User: The surface this nanobody covers on 8-oxo-dGTP diphosphatase from Pseudomonadota is mostly loops, with some strand and helix residues.

Target: MVDHDFGGAKIALLYGGEVLVYLRDEKSGIPWPGCWDLPGGGREGDETPLACVQRETQEEFGIGVSAHQVLWQQRYAGIQPGYPPTWFMVGEITPAQIAAIRFGAEGQRWQMMPVGEFIQHPQGITHLRQRLAGYLERR

Starting binder: QLQLVESGGGLVQAGGSMRLSCAASRNVFIDGWGWHRQAPGKQRELVAKIVRGSTDYADSVKGRFTISRDNTKNTVYLQMNSLKVEDTAVYYCAAFLAADYGPYWGQGTQVTVSS

Predicted structure:
């Protein structure tokens, strides 16, 4: 059986104590406007969670994430009854990949951000901050 | 980013019917949909929701309104029958994406029921 029963996937791509983040647009009618987000998004078609992260990262940052870069992944239950689970991944990004980033049309800007800063950031998306902090505490 | 576009509103006589539509701008899996309305001087209220295959309705519209979805078009509908003047409001669709942990909202469409 496959991992296709999920709503979306996110990945924390780490290098040198920093994580790849991007600042969401400040638009009315979207969730988390103007907040720091991680690569990833909602499932499209019948893709796997890894394929979802790969597609989103390619679309938003112009880089390819290989399966071997994924260090850890966890499925989280849906936020409310009846909603599908979501996947949270932690992986590595290389300096060559960082240098190759070509930021897409969605969002205001990107950066590598110190992990501690993101986890405590008042504009960081709350559940993503919590999930990354939980990974680091259990490591 | 996901955008939602409502359509189908307008003027209708009491006792009549109307169908609202709301389409998502991207081919992303939408986990749940809702229709809300806001009458002049009142707070926005939930009218109907559909999450996966489960539906729920406000008491004031049960038996008269039906929410449905077409996943191939990434669209939600609200069929409104036996309309009353009290149903006059701006109707908003909402789409919930599990990945974003929050709803997207449309701009709203006016429904006016005349006596």
């Amino acid at each position: 059986m496959v991992d296709h029963d999920f709503g979306g996937a996110k990945i924390a791509l780490l290098y040198g104590g920093e994580v790849l983040v991007y600042l969401r647009d400040e638009k009315s009618g979207i969730p988390w406007p103007g907040c720091w987000d991680l690569p990833g998004g909602g499932r499209e078609g019948d893709e796997t969670p890894l394929a979802c992260v790969q597609r989103e990262t390619q679309e938003e940052f112009g880089i390819g994430v290989s399966a071997h870069q994924v260090l850890w992944q966890q499925r989280y239950a849906g936020i409310q009854p009846g909603y599908p689970p979501t996947w949270f991944m932690v992986g590595e990004i290389t300096p060559a990949q960082i240098a190759a980033i070509r930021f897409g049309a969605e969002g205001q800007r990107w950066q590598m951000m110190p992990v501690g800063e993101f986890i405590q950031h008042p504009q960081g998306i709350t559940h993503l901050r919590q999930r990354l902090a939980g990974y680091l505490e259990r490591r | 980013q996901l955008q939602l576009v409502e359509s189908g509103g307008g003027l209708v006589q009491a006792g009549g019917s109307m169908r609202l539509s709301c389409a998502a701008s991207r081919n992303v899996f939408i986990d749940g949909w809702g229709w809300h309305r806001q009458a002049p001087g009142k707070q926005r209220e939930l009218v109907a929701k559909i999450v996966r295959g489960s539906t729920d309705y406000a008491d004031s519209v049960k038996g008269r309104f039906t929410i449905s979805r077409d996943n191939t078009k990434n669209t939600v509908y609200l069929q409104m029958n036996s309309l009353k003047v009290e149903d006059t409001a701006v109707y908003y669709c909402a789409a919930f994406l599990a990945a974003d942990y929050g709803p997207y909202w449309g701009q709203g469409t006016q429904v006016t029921v005349s006596s």

How do they meet?

Reply: Every structure and binding outcome here is a computed prediction, not a measurement. Numbering is sequential along each chain, with no antibody scheme. CDR1 lies against target G42 to E44, Y83 and P84, and CDR2 meets target D5, G82 and Y83. CDR3 reaches target G8, G41, I79, H127 and the loop around P31.

User: Does F29R reduce how well the binder holds onto the target?

Reply: No, the predicted hold becomes firmer. Both CDR1 residues rest against target R43 and share a backbone hydrogen bond with it. Arginine adds a salt bridge to target D5, which probably outweighs the like charge of R43. F29R is carried forward.

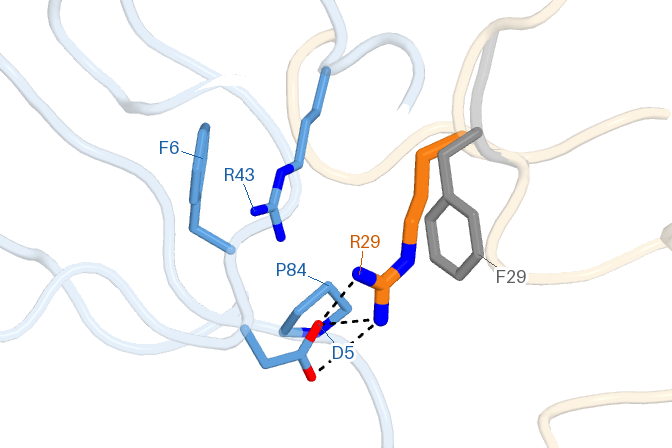
F29R is shown with the old side chain gray, the new one orange, and target D5, F6, R43 and P84 blue. Throughout, dashed lines are the polar contacts of just the one model drawn; the text follows the consensus of the predictions, so the two can differ.

User: Is D100E harmful or helpful to the complex?

Reply: Neither; it is predicted to be roughly neutral. This CDR3 residue keeps its contact with target P31 and its backbone hydrogen bond to W32. The longer acid also pairs with target R24, without evident benefit, so the binder keeps D100.

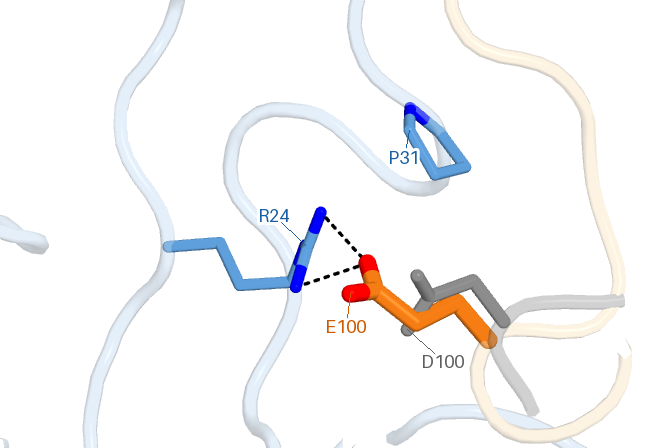
D100E is shown with target R24 and P31.

User: Is the A99G/G102I candidate worse at binding than the running best?

Reply: Yes, it is predicted to be far worse. In CDR3, A99 lies against target G41, and G102 grazes target P31. The candidate has no reliable pose, so its contacts cannot be read and neither edit can be singled out. Both are dropped.

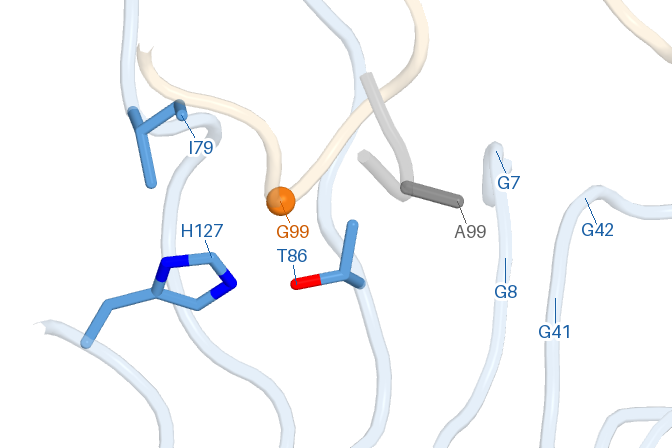
A99G is shown with target residues including G8, G41 and T86.

User: Does R29N/G102R loosen the binder's hold?

Reply: No, the modelled hold is about the same. Binder N29 loses the salt bridge to target D5 but keeps the R43 contacts, touches E44 and hydrogen-bonds to the G45 backbone. Binder R102 leans on target P31 and W32. Gains may offset losses, and neither edit is kept.

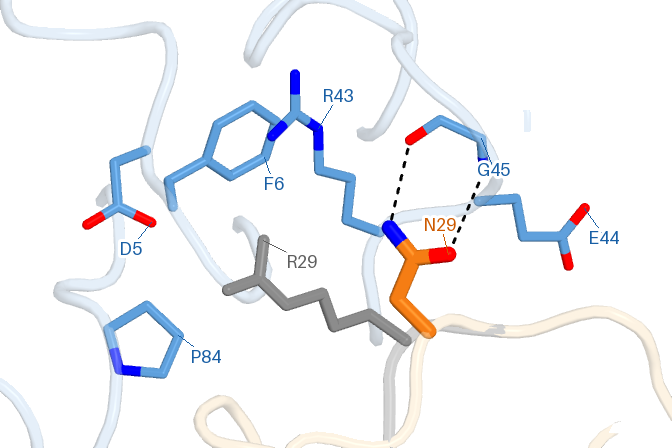
R29N is shown with target residues including D5, R43, E44 and G45.

User: Does D31Y/Y101E harm or help the complex?

Reply: It is predicted to do great harm. Binder Y31 keeps contact with target Y83 and P84 and adds a hydrogen bond to the G82 backbone. Binder E101 leaves target I79, H127 and R131 for P31, W32 and a salt bridge with K10, close to the like-charged D37. The pose shifts, and binder R29 loses its salt bridge. Removing the aromatic ring at 101 may be costly, but the edits are not tested separately. Both are dropped.

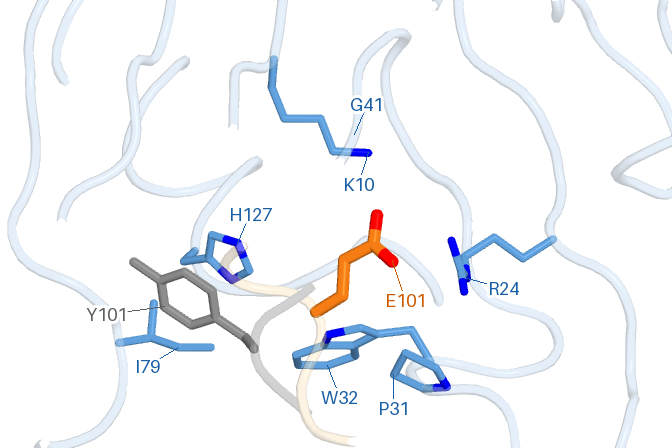
Y101E is shown with target residues including K10, W32, I79 and H127.

User: Does A99Q bind worse than the running best?

Reply: No, it is predicted to bind better. Where alanine touches only target G41, glutamine also reaches G8, A9, K10 and T86 and hydrogen-bonds to the A9 backbone. A longer, neutral side chain seems to fill space beside these strands while satisfying a backbone polar group. A99Q joins F29R in the running best.

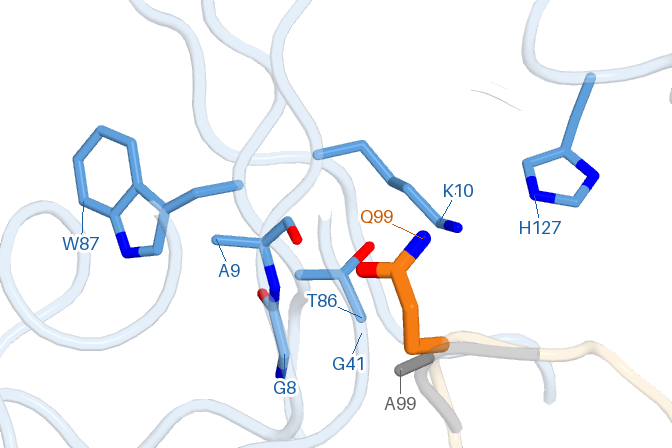
A99Q is shown with target residues including G8, A9, K10, G41 and T86.

User: Does I30F reduce the hold on the target?

Reply: Yes, the predicted hold is greatly reduced. Neither side chain has a lasting target contact, though binder R29 loses target D5 and P84. The ring may disturb the shape of CDR1, an indirect effect. The binder keeps I30.

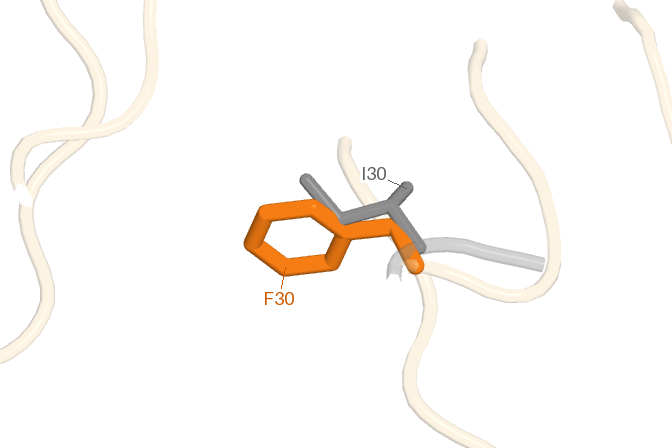
I30F is shown with no target residue close enough to draw.

User: Is P103W harmful or helpful?

Reply: Neither; the prediction is roughly neutral. Like proline, tryptophan at this CDR3 position only skims target G29, I30 and P31, so its large ring apparently finds little to cover. The binder keeps P103.

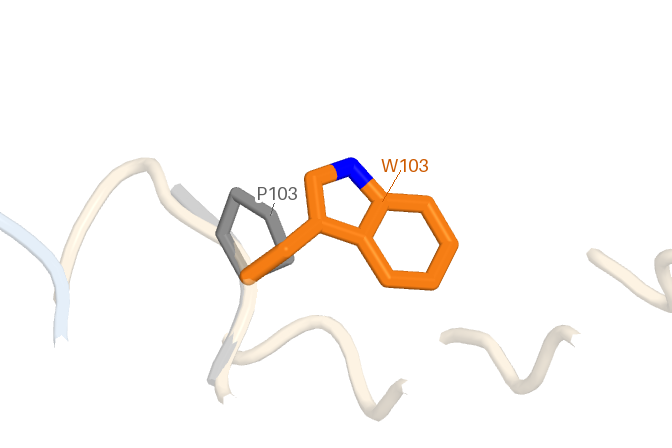
P103W is shown with no target residue within drawing range.

User: Is the P103M candidate worse at binding than the running best?

Reply: Yes, it is predicted to be worse. Methionine skims the same target loop, and the changes elsewhere resemble those with tryptophan. The contacts do not explain the difference, and proline stays.

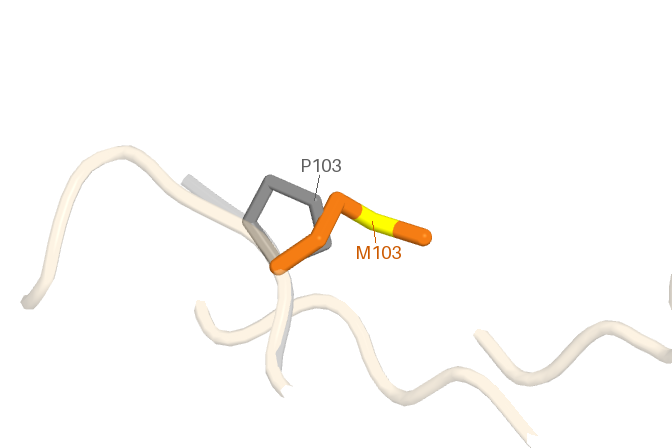
P103M is shown with no target residue near enough to include.

User: Does V51F/Y104S weaken the hold?

Reply: Yes, the computed hold is reduced. In CDR2, F51 meets target G82 and Y83 just as valine does. In CDR3, tyrosine's packing against target I30 and P31 gives way to serine's glancing contact with G29 and P31. Losing that nonpolar cover is a plausible cause, though neither edit is isolated. Both are dropped.

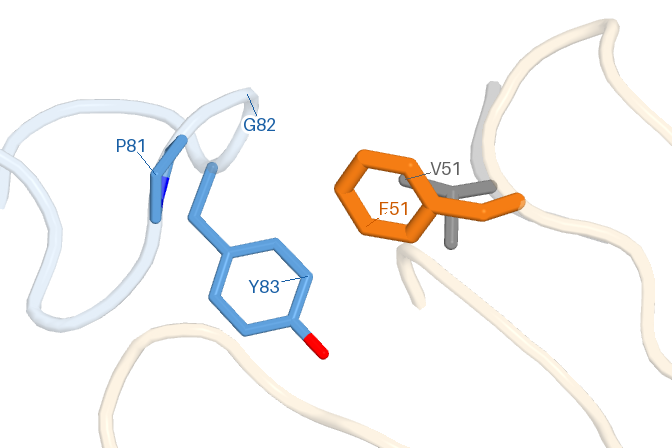
V51F is shown with target P81, G82 and Y83.

User: Is R52F harmful or helpful to the complex?

Reply: It is predicted to be very harmful. Binder R52 only brushes target D5 and G82 in the running best, whereas phenylalanine sits against G82, Y83 and P84. Arginine does form a salt bridge with target D5 in the starting model, so its charge may matter more than added packing. R52 stays.

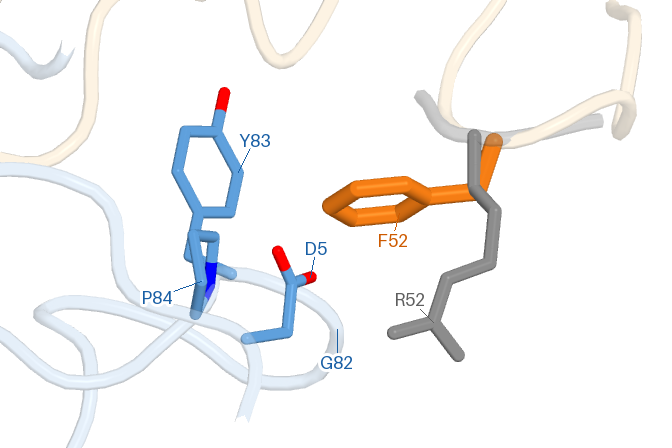
R52F is shown with target D5, G82, Y83 and P84.

User: Does A98W bind worse than the running best?

Reply: Yes, predicted binding is far worse. Alanine in CDR3 touches target P84, while tryptophan spreads over G7 to K10, G41, G42 and T86, largely the site that binder Q99 occupies. The pose shifts and Q99 moves toward target I79 and Y83, suggesting that the ring crowds it out. The binder keeps A98.

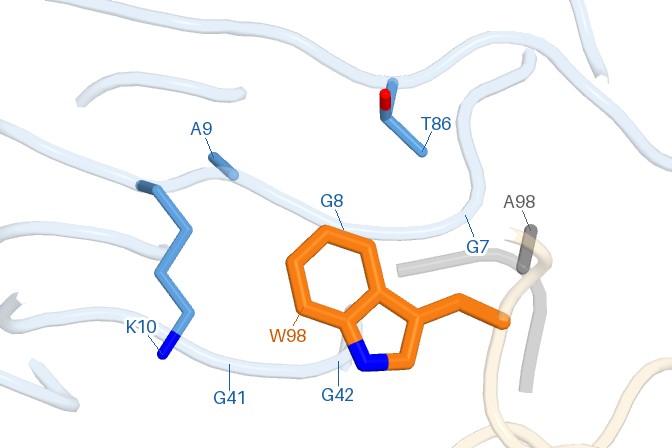
A98W is shown with target G7 to K10, G41, G42 and T86.

User: Does R26K reduce the binder's hold?

Reply: No, the predicted hold is essentially unaffected. Arginine in CDR1 forms salt bridges with target E44 and E59, near the like-charged R55, while lysine pairs with target E106. Either positive side chain seems to suit this acidic patch. R26 stays.

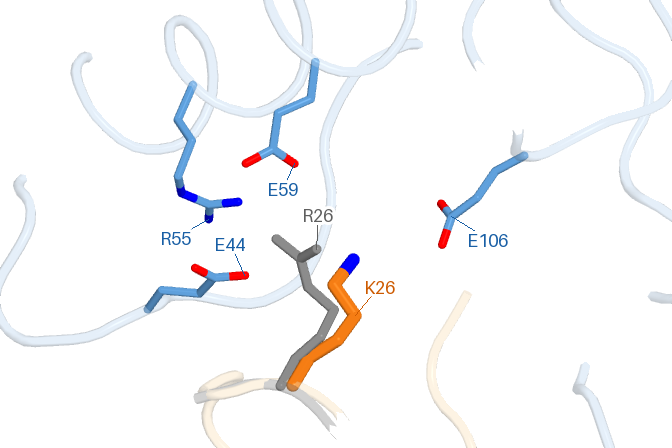
R26K is shown with target E44, R55, E59 and E106.

User: Is G102Y harmful or helpful?

Reply: Harmful, by the prediction. Tyrosine settles against target P31 and W32, where glycine hardly makes contact. However, binder D100 loses its backbone hydrogen bond to target W32, and binder Q99 loses target K10, so the ring may unsettle CDR3. The binder keeps G102.

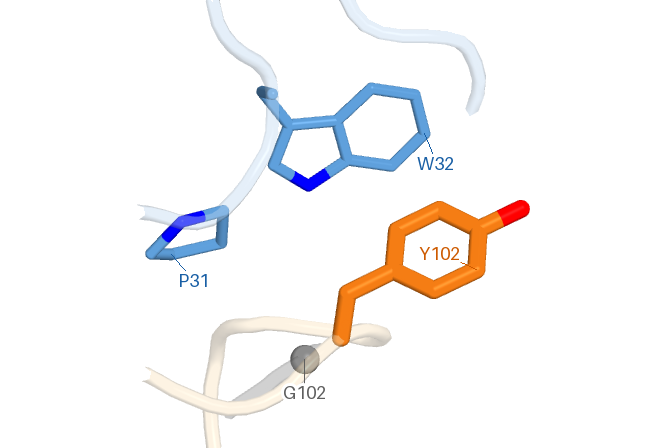
G102Y is shown with target P31 and W32.

User: Is the R29F candidate worse at binding than the running best?

Reply: Yes, it is predicted to be far worse. Restoring phenylalanine preserves the contacts with target R43 but gives up the D5 salt bridge and the packing against P84. This supports a role for arginine's charge and reach, and R29 stays.

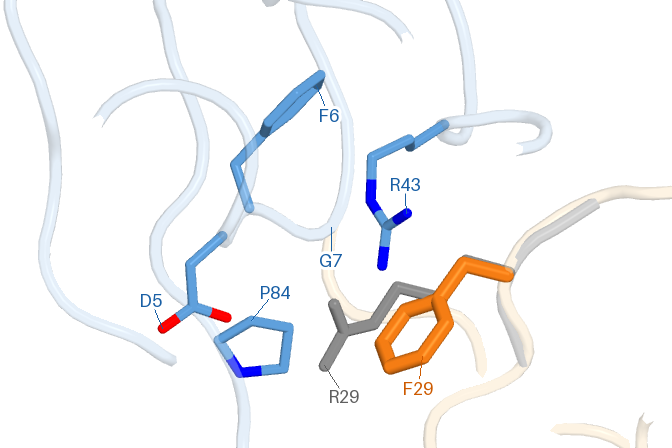
R29F is shown with target D5, F6, G7, R43 and P84.

User: Does V28F/G32P reduce the hold on the target?

Reply: No, the predicted hold becomes much firmer. Binder F28 meets target G42 and E44 as valine does, and binder P32 rests on target Y83, which glycine only grazes. The ring may cover the loop more fully and proline may stiffen CDR1, but their contributions cannot be separated. Both are carried forward.

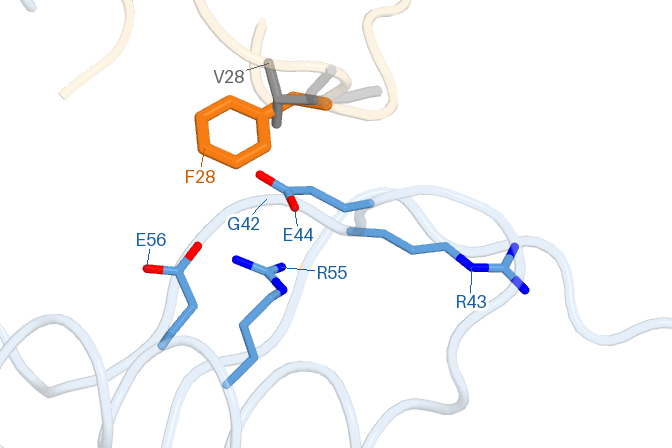
V28F is shown with target G42, R43, E44, R55 and E56.

User: Which design is best overall?

Reply: It carries V28F/F29R/G32P/A99Q and is predicted to bind far better than the start, with a confidently modelled interface.

Final binder: QLQLVESGGGLVQAGGSMRLSCAASRNFRIDPWGWHRQAPGKQRELVAKIVRGSTDYADSVKGRFTISRDNTKNTVYLQMNSLKVEDTAVYYCAAFLAQDYGPYWGQGTQVTVSS

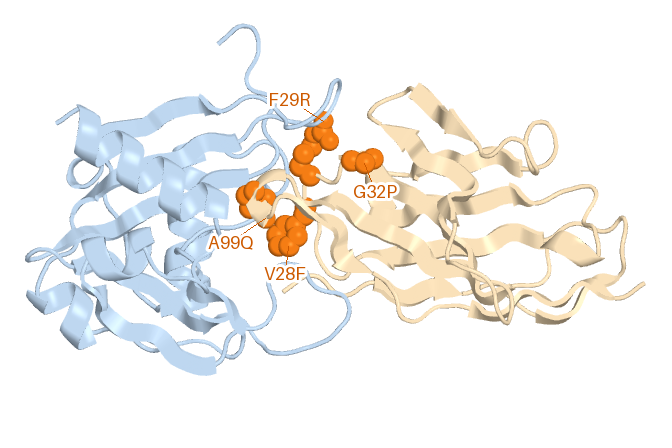
The final complex shows the target pale blue, the binder pale orange, and side chains that differ from the start as orange spheres.

User: What does this target want from a binder?

Reply: The predictions favor arginines at binder 29 and 52 near target D5, and arginine or lysine at 26 facing the target's glutamates. They favor binder F28 and P32 together, against target G42, E44 and Y83. In CDR3 they favor a small residue at 98 beside a glutamine at 99 that reaches the target's strands. Binder Y101 and Y104 also appear worth keeping, though that evidence comes from paired edits.

They disfavor phenylalanine at binder 29, 30 or 52, tryptophan at 98, tyrosine at 102, methionine at 103, and the A99G/G102I pair. Extra packing alone does not improve predicted binding, especially when it costs a useful charge or displaces a neighbor.